Side-chain swaps in a nanobody designed against Spt4

The target was archaeal transcription elongation factor Spt4: MPKVKACKRCRALTQGDVCPLCGSRDLTFNWEGVVAVLDPERSEVAKRLGYERSGLYALRVAEE

The starting nanobody, numbered sequentially along its chain, was: EVQLVESGGGLVQAGGSLRLFCAASGFTFDDYIMAWLRQAPGKRREWVALIAEGIPPFYADSVKDRFTISRDNAKNTVSLQMNSLKPEDTAIYFCARYDLNRFDLWGQGTQVTVSS

Backbone model:
């Protein structure tokens, strides 16, 4: 069974049942790609994607 | 006690290979996202590779096709095979555990030096 889910609201990756960043339970196993943000204030990728906090994020989340 | 210990670092010629090991104790690492990161002198720490149950490994673009992350559940270890090494790969390499939204456990690091 896959253990890593992505939040449909903020795309944060988590192994839990609740998104650690926004508190949403709307999680999906249908995600792909990884964006790692170690320093969000100095990451151009994080700024363009709207990732304001450090963490691991899915690059894409399916809309089903 | 919960800890990570890296090993396998050393001095290697450009174009050469090294294999790093990360031994976990005090927890079952196959329930976590495990990663390798590195920090070169005068640079910020950067992500290298990650591995987790049920997904393919992911790599930073700078190491893709040269590095392979793997794990051995029986030995509770994660390893990083580094091929075609370049001088810009010179760094302290860290094994880390990702939990919730942060890397919450780090090893001490192992030095890799690639000479030209």
């Amino acid at each position: 069974m896959p253990k890593v889910k992505a939040c449909k609201r903020c795309r944060a990756l988590t192994q839990g049942d609740v998104c650690p960043l926004c508190g949403s339970r709307d999680l999906t196993f249908n995600w792909e790609g990884v964006v790692a943000v170690l320093d969000p204030e100095r990451s151009e990728v994080a700024k363009r994607l709207g990732y304001e906090r450090s963490g691991l994020y899915a690059l894409r989340v399916a809309e089903e | 006690e919960v800890q990570l210990v890296e090993s396998g670092g050393g001095l290697v010629q450009a174009g050469g290979s090294l294999r790093l090991f990360c031994a976990a104790s005090g927890f079952t690492f196959d329930d976590y996202i495990m990663a390798w990161l590195r920090q070169a002198p005068g640079k910020r720490r950067e992500w290298v590779a990650l591995i987790a149950e049920g997904i393919p490994p992911f790599y930073a673009d700078s190491v893709k096709d040269r590095f392979t992350i793997s794990r051995d559940n029986a030995k509770n270890t994660v390893s990083l095979q580094m091929n075609s090494l370049k001088p810009e790969d010179t760094a302290i390499y860290f094994c880390a555990r990702y939990d919730l939204n942060r890397f919450d456990l780090w090893g001490q690091g192992t030095q890799v030096t690639v000479s030209s």

All structures and effects on binding described here were inferred by computation, and none was observed in an experiment.

Step 1. The double swap D31M/Y98K ranked lower than the starting design. In the binder's CDR1, D31 had formed a salt bridge with target K3. In CDR3, Y98 had rested against target G55 and L56 and hydrogen-bonded to the L56 backbone. Methionine cannot form a salt bridge, and lysine puts a flexible, charged chain in place of a flat ring. The variant could not be placed reliably on the target, and either loss may have been responsible.

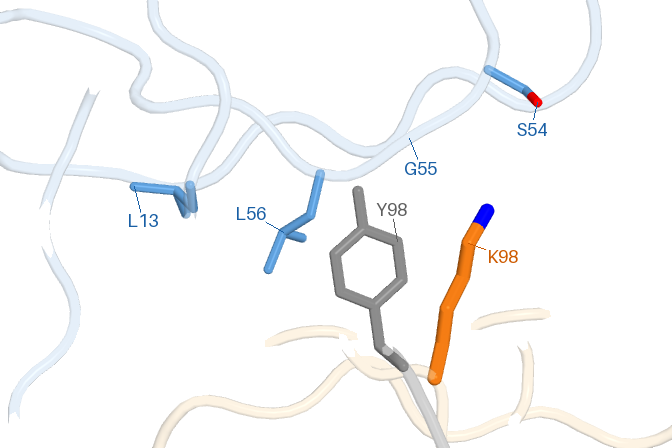
Y98K is shown near target L13, S54, G55 and L56, with the old side chain gray, the new one orange and the target's residues blue. In every panel, a dashed line is a polar contact in that particular model; a bond that most other predictions lack is treated as absent in the text.

Step 2. Y32D/Y98D was also disfavored by the calculation, so the starting design remained the current lead. Binder Y32, in CDR1, had only grazed target Q15, whereas Y98 had made both packing and backbone contacts. Aspartate is short and costly to bury, probably a poor match for the nonpolar surface at target G55 and L56. No dependable binding arrangement emerged.

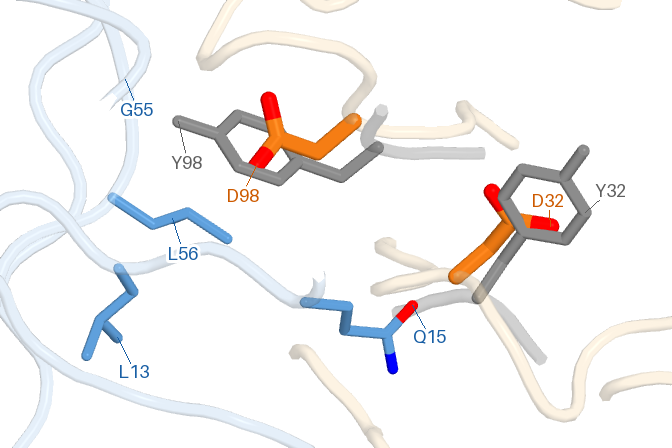
Y98D and Y32D are shown with target L13, Q15, G55 and L56.

Step 3. I33M/E53S was expected to help, and it became the current lead. In CDR1, binder I33 had contacted target V4 and L56; the longer, unbranched methionine kept V4 and reached L13 and Q15 instead of L56. Elsewhere, binder F103 picked up target L56, and binder W47 gained target V34. Position 53 in CDR2 stayed at the fringe of target K3 and V4 with either side chain. The contacts pointed toward methionine's reach as the benefit, although neither swap was tested alone.

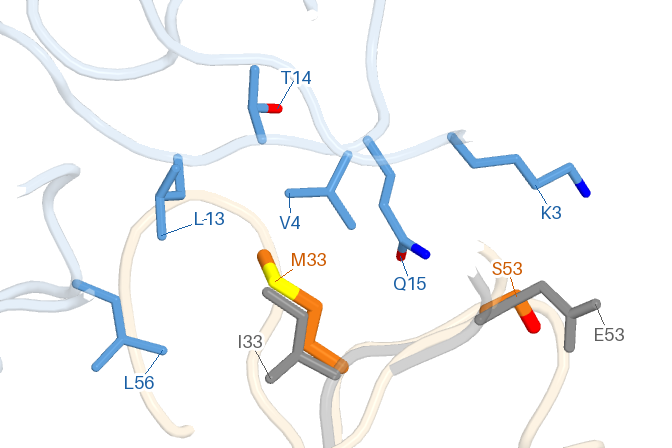
I33M and E53S are shown with target K3, V4, L13, T14, Q15 and L56.

Step 4. Y32T/Y98D ranked far below the current lead. The model found no trustworthy position for this variant, which lacked both the light touch of binder Y32 on target Q15 and the ring of binder Y98 against target G55 and L56. Changing the replacement at position 32 had not rescued D98, which suggested that the loss of Y98 mattered more.

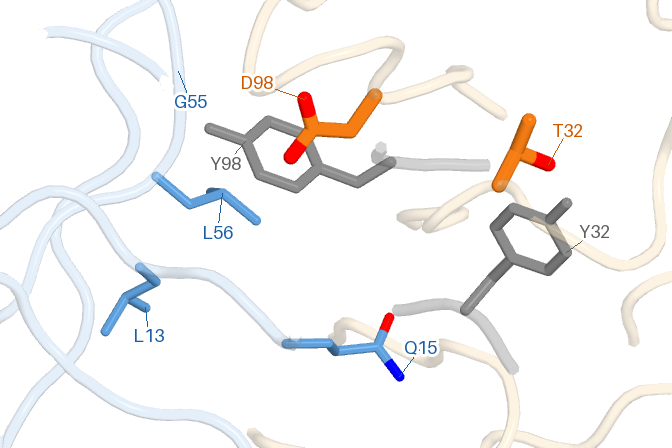
Y98D and Y32T appear beside target L13, Q15, G55 and L56.

Step 5. The calculation favored D31L/F58H/L100G/N101G, and all four swaps were carried forward. Binder D31 by then only brushed target Q15, and leucine lay similarly lightly against Q15 and P2. In CDR2, histidine preserved the contacts of F58 with target W31, G33 and V34, while binder S53 gained target M1. In CDR3, G100 stayed marginal to target P20, as L100 had been. G101 gave up the asparagine's packing against target P20 and L21 and its hydrogen bond to the target S54 backbone. The contacts did not readily explain the gain, though glycines may have let the loop settle with less strain.

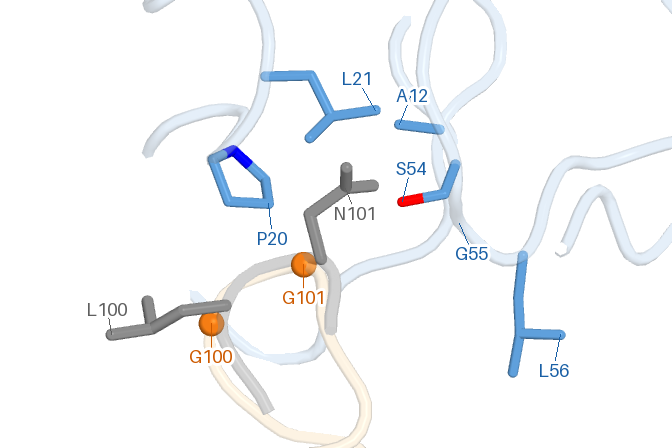
N101G and L100G are shown with target A12, P20, L21, S54, G55 and L56.

Step 6. D30Y/H58S was expected to hurt considerably. Binder D30, in CDR1, had lain against target M1, but tyrosine found no lasting partner, and binder S53 lost M1 too. Serine at position 58 retained target V34 while losing W31 and G33, presumably because it was too small to cover the surface a ring had spanned. Two separate parts of the interface thus thinned together.

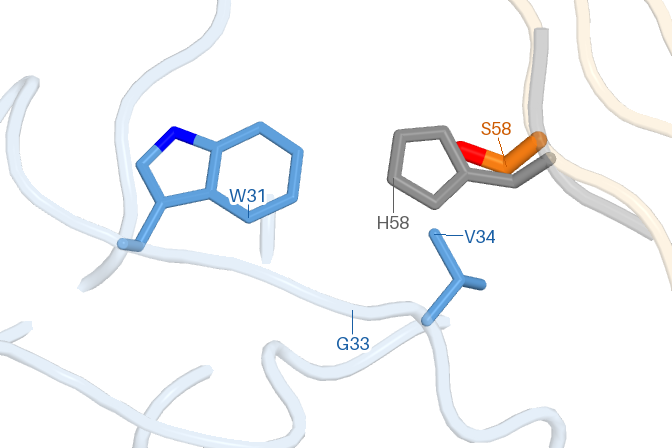
H58S is shown with target W31, G33 and V34.

Step 7. L31D/M33I/H58F/G101N, which restored four starting residues, ranked much lower than the current lead. Binder M33 had been seated against target V4 and Q15, and binder H58 against target W31, G33 and V34, while L31 and G101 made only glancing contacts. The variant's placement was too uncertain to assign new contacts or to blame any one reversal.

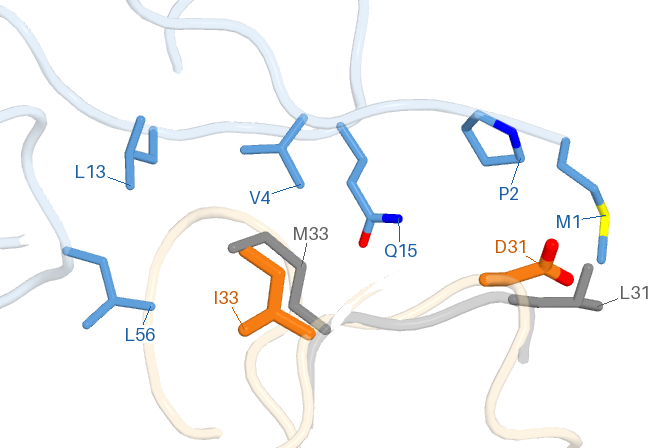
M33I and L31D appear with target M1, P2, V4, L13, Q15 and L56.

Step 8. I55L/H58F was disfavored by the calculation. Both swaps were conservative changes in CDR2: leucine met target V4 and W31 as isoleucine had, and phenylalanine met target W31, G33 and V34 as histidine had. Binder L31 even gained packing with target P2. The contacts therefore left the decline unexplained; side-chain shape or histidine's polarity may have mattered.

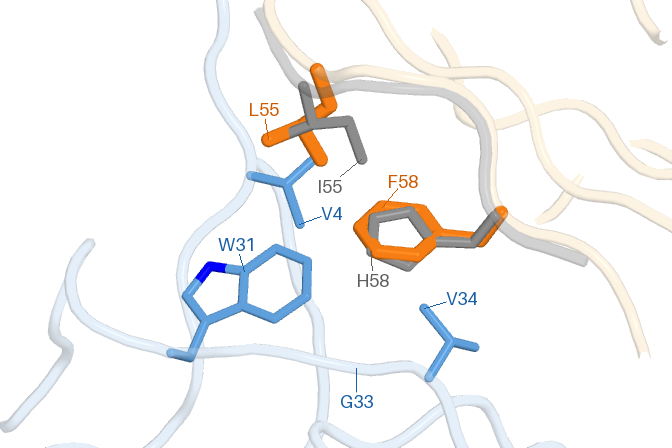
H58F and I55L are shown with target V4, W31, G33 and V34.

Step 9. L31F/F103L ranked far lower, and the model could not settle on how it would bind. Binder L31 had merely skimmed target P2 and Q15, but F103, in CDR3, had bridged target L38 and L56. Leucine may have been too small to span those two side chains, or the new ring at position 31 may have crowded the edge of the site.

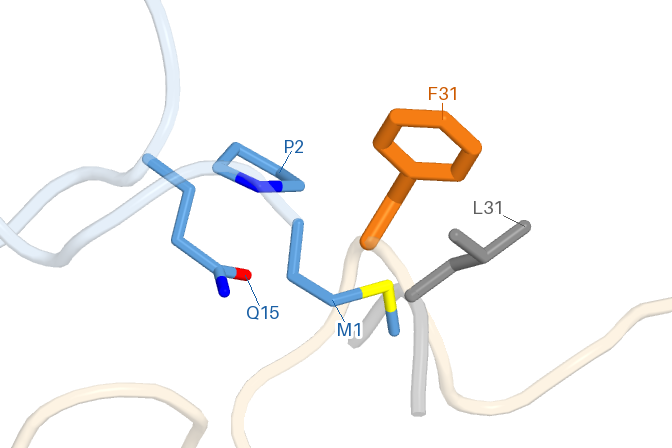
L31F is shown beside target M1, P2 and Q15.

Step 10. F29V/D30L ranked higher and was kept as the current lead. Neither side chain at binder position 29 made a persistent target contact, so any effect there was probably indirect, through the shape of CDR1. Leucine at position 30 lay against target M1, as aspartate had, although binder S53 lost its packing there. A nonpolar neighbor plausibly suited the methionine side chain better, but the credit belonged to the pair of swaps.

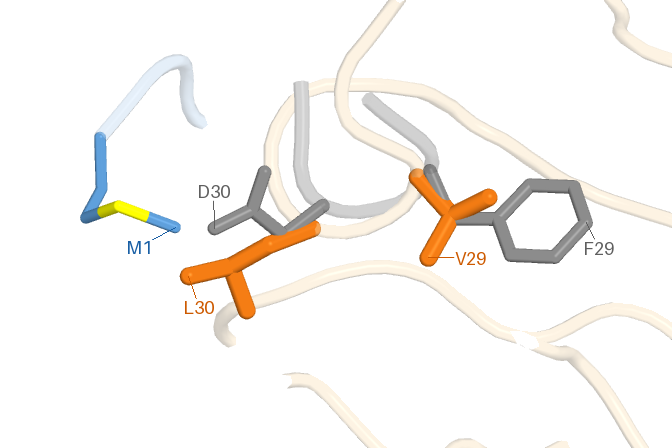
D30L and F29V are shown with target M1.

Step 11. The calculation strongly disfavored L31V/H58V. Binder L31, which in the current lead rested on target M1, gave way to a valine contacting target P2. Valine at position 58 kept only target V34, losing W31 and G33 just as serine had. Binder I55 also lost target V4, while binder S53 regained target M1. Nonpolar character alone seemed insufficient at position 58, where a flat ring covered more of the surface.

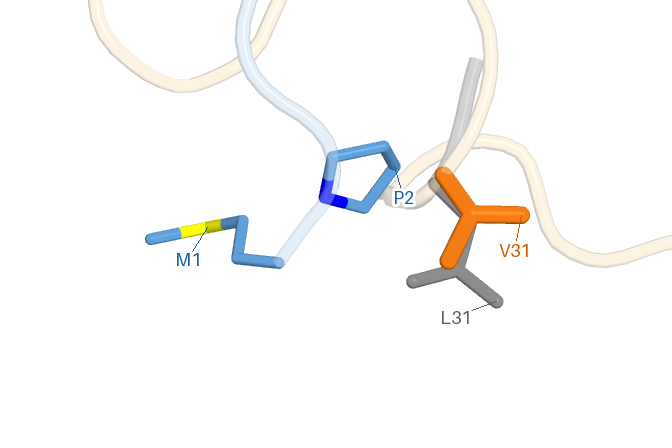
L31V appears with target M1 and P2.

Step 12. L30F/S53N/G100D/G101L was expected to hurt substantially. Binder F30 stayed on target M1. Binder N53 contacted M1 and hydrogen-bonded to the target backbone at P2 and, through its own backbone, at V4. In CDR3, D100 met target P20 and hydrogen-bonded to target T14, while L101 lay against target P20, L21 and R53. Binder L31 added a backbone hydrogen bond to target Q15. These richer contacts did not account for the result; loop strain or the cost of burying polar groups may have outweighed them.

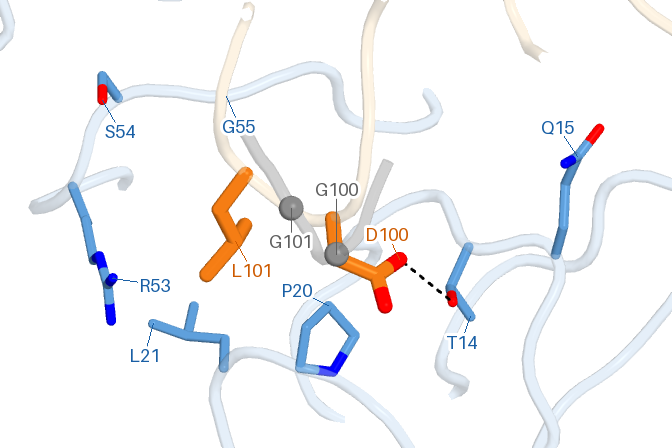
G101L and G100D are shown with target T14, Q15, P20, L21, R53, S54 and G55.

Step 13. Y32M/H58R/G100R/G101Y ranked far behind the current lead. Binder M32 grazed target Q15 as tyrosine had, R100 only brushed target L13 and P20, and Y101 settled against target P20 and L21. Binder S53 gained target M1. However, R58 lost target W31 and G33, and binder L50 lost target V34. Arginine's length evidently did not substitute for a ring, though the bulkier CDR3 may also have contributed.

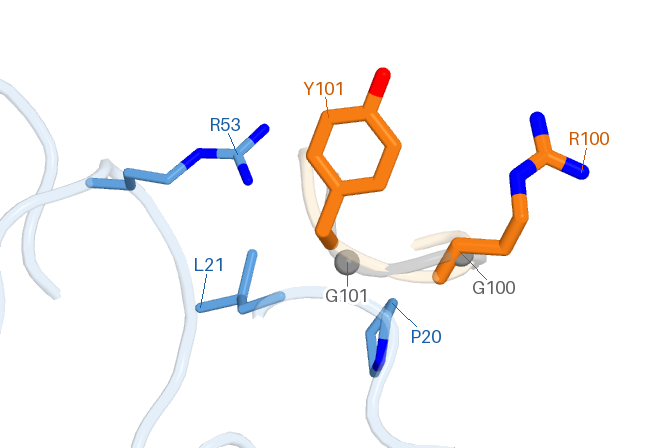
G101Y and G100R appear beside target P20, L21 and R53.

Step 14. L31D/M33I/H58F/G101N, now made on a lead carrying V29 and L30, was again strongly disfavored. This time the contacts could be read. Binder D31 lost the leucine's packing with target M1, and I33 kept target V4 and Q15 but traded L13 for L56. Binder F58 retained histidine's partners, and N101 contacted target P20. The lost nonpolar contacts with target M1 and L13 offered a possible explanation.

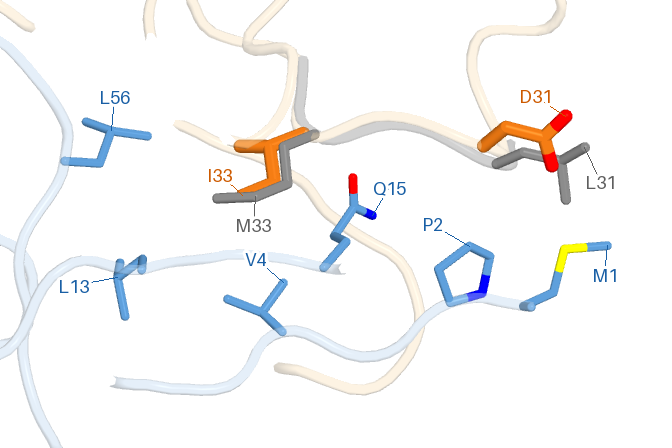
M33I and L31D are shown with target M1, P2, V4, L13, Q15 and L56.

Step 15. L30K/L50T/Y98R/G100A was expected to hurt badly, and it yielded no reliable binding arrangement. Binder L30 had contacted target M1, L50 in CDR2 had covered target V34 and L56, and G100 had sat at the edge of target P20. Replacing L50 and Y98 together put polar or charged groups on two of the side chains around target L56, which probably disrupted the nonpolar center of the site.

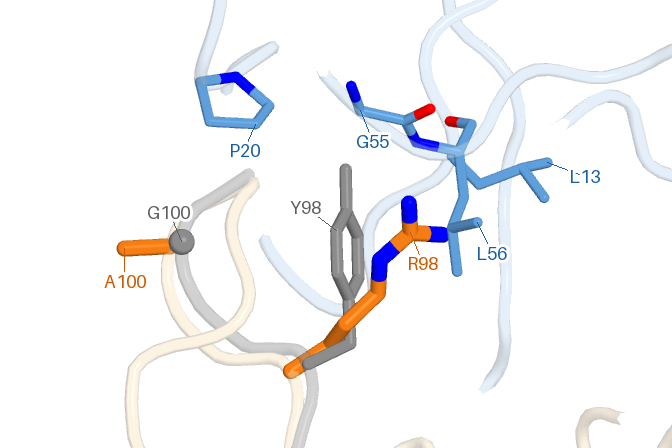
Y98R and G100A are shown with target L13, P20, G55 and L56, with the variant laid onto the earlier design's pose.

Step 16. M33I/Y98L ranked much lower, leaving the current lead unchanged. Binder M33 had reached target V4, L13 and Q15, and Y98 had engaged target G55 and L56; the variant could not be positioned with confidence. Leucine is nonpolar but lacks tyrosine's ring and hydroxyl. Greasiness alone therefore seemed unlikely to suffice at position 98, although M33I may have shared the blame.

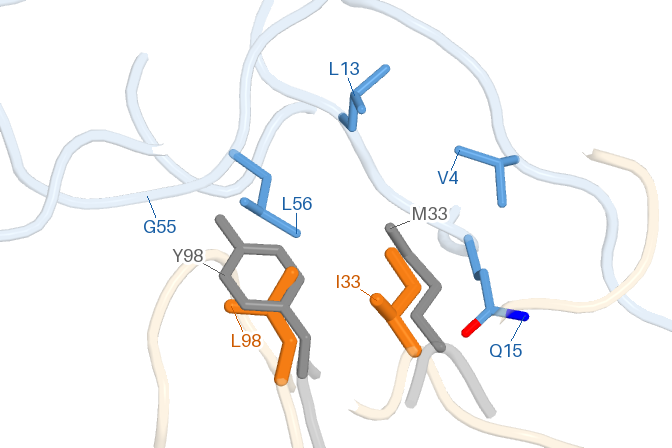
M33I and Y98L are shown with target V4, L13, Q15, G55 and L56.

The best design was the lead from step 10, carrying F29V/D30L/D31L/I33M/E53S/F58H/L100G/N101G. It ranked far above the start, and its interface was predicted with confidence.

Its sequence was: EVQLVESGGGLVQAGGSLRLFCAASGFTVLLYMMAWLRQAPGKRREWVALIASGIPPHYADSVKDRFTISRDNAKNTVSLQMNSLKPEDTAIYFCARYDGGRFDLWGQGTQVTVSS

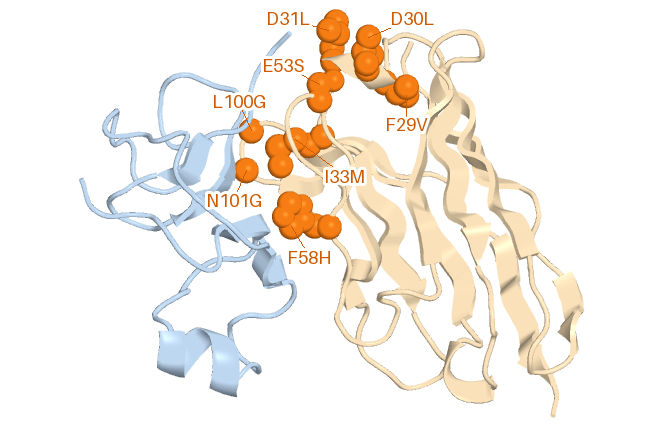
The whole final complex is shown with the target pale blue, the binder pale orange and the side chains that differ from the start as orange spheres.

The predictions favored a largely nonpolar interface centered on target V34 and L56, covered by binder L50, Y98 and F103. Tyrosine, with its ring and its hydrogen bond to the target backbone, was preferred at position 98: every variant lacking it lost a reliable placement, although each also carried another swap. Position 58 appeared to need a flat ring against target W31, G33 and V34, with histidine in the best design and I55 alongside. Long, flexible M33 suited target V4, L13 and Q15, and leucines at positions 30 and 31 suited target M1.

The framework contributed as well, though it was never varied. Binder W47 met target V34 and A36, and binder L37 and R45 joined F103 against target L38. Binder R44 formed a salt bridge with target D39, despite lying close to the like charge of target R42.

The calculation disfavored designs with charged or aliphatic replacements for Y98, serine, valine or arginine at position 58, or a return to isoleucine at position 33. Near target P20 and L21 it favored designs with glycines at binder positions 100 and 101, even when larger side chains made more contacts.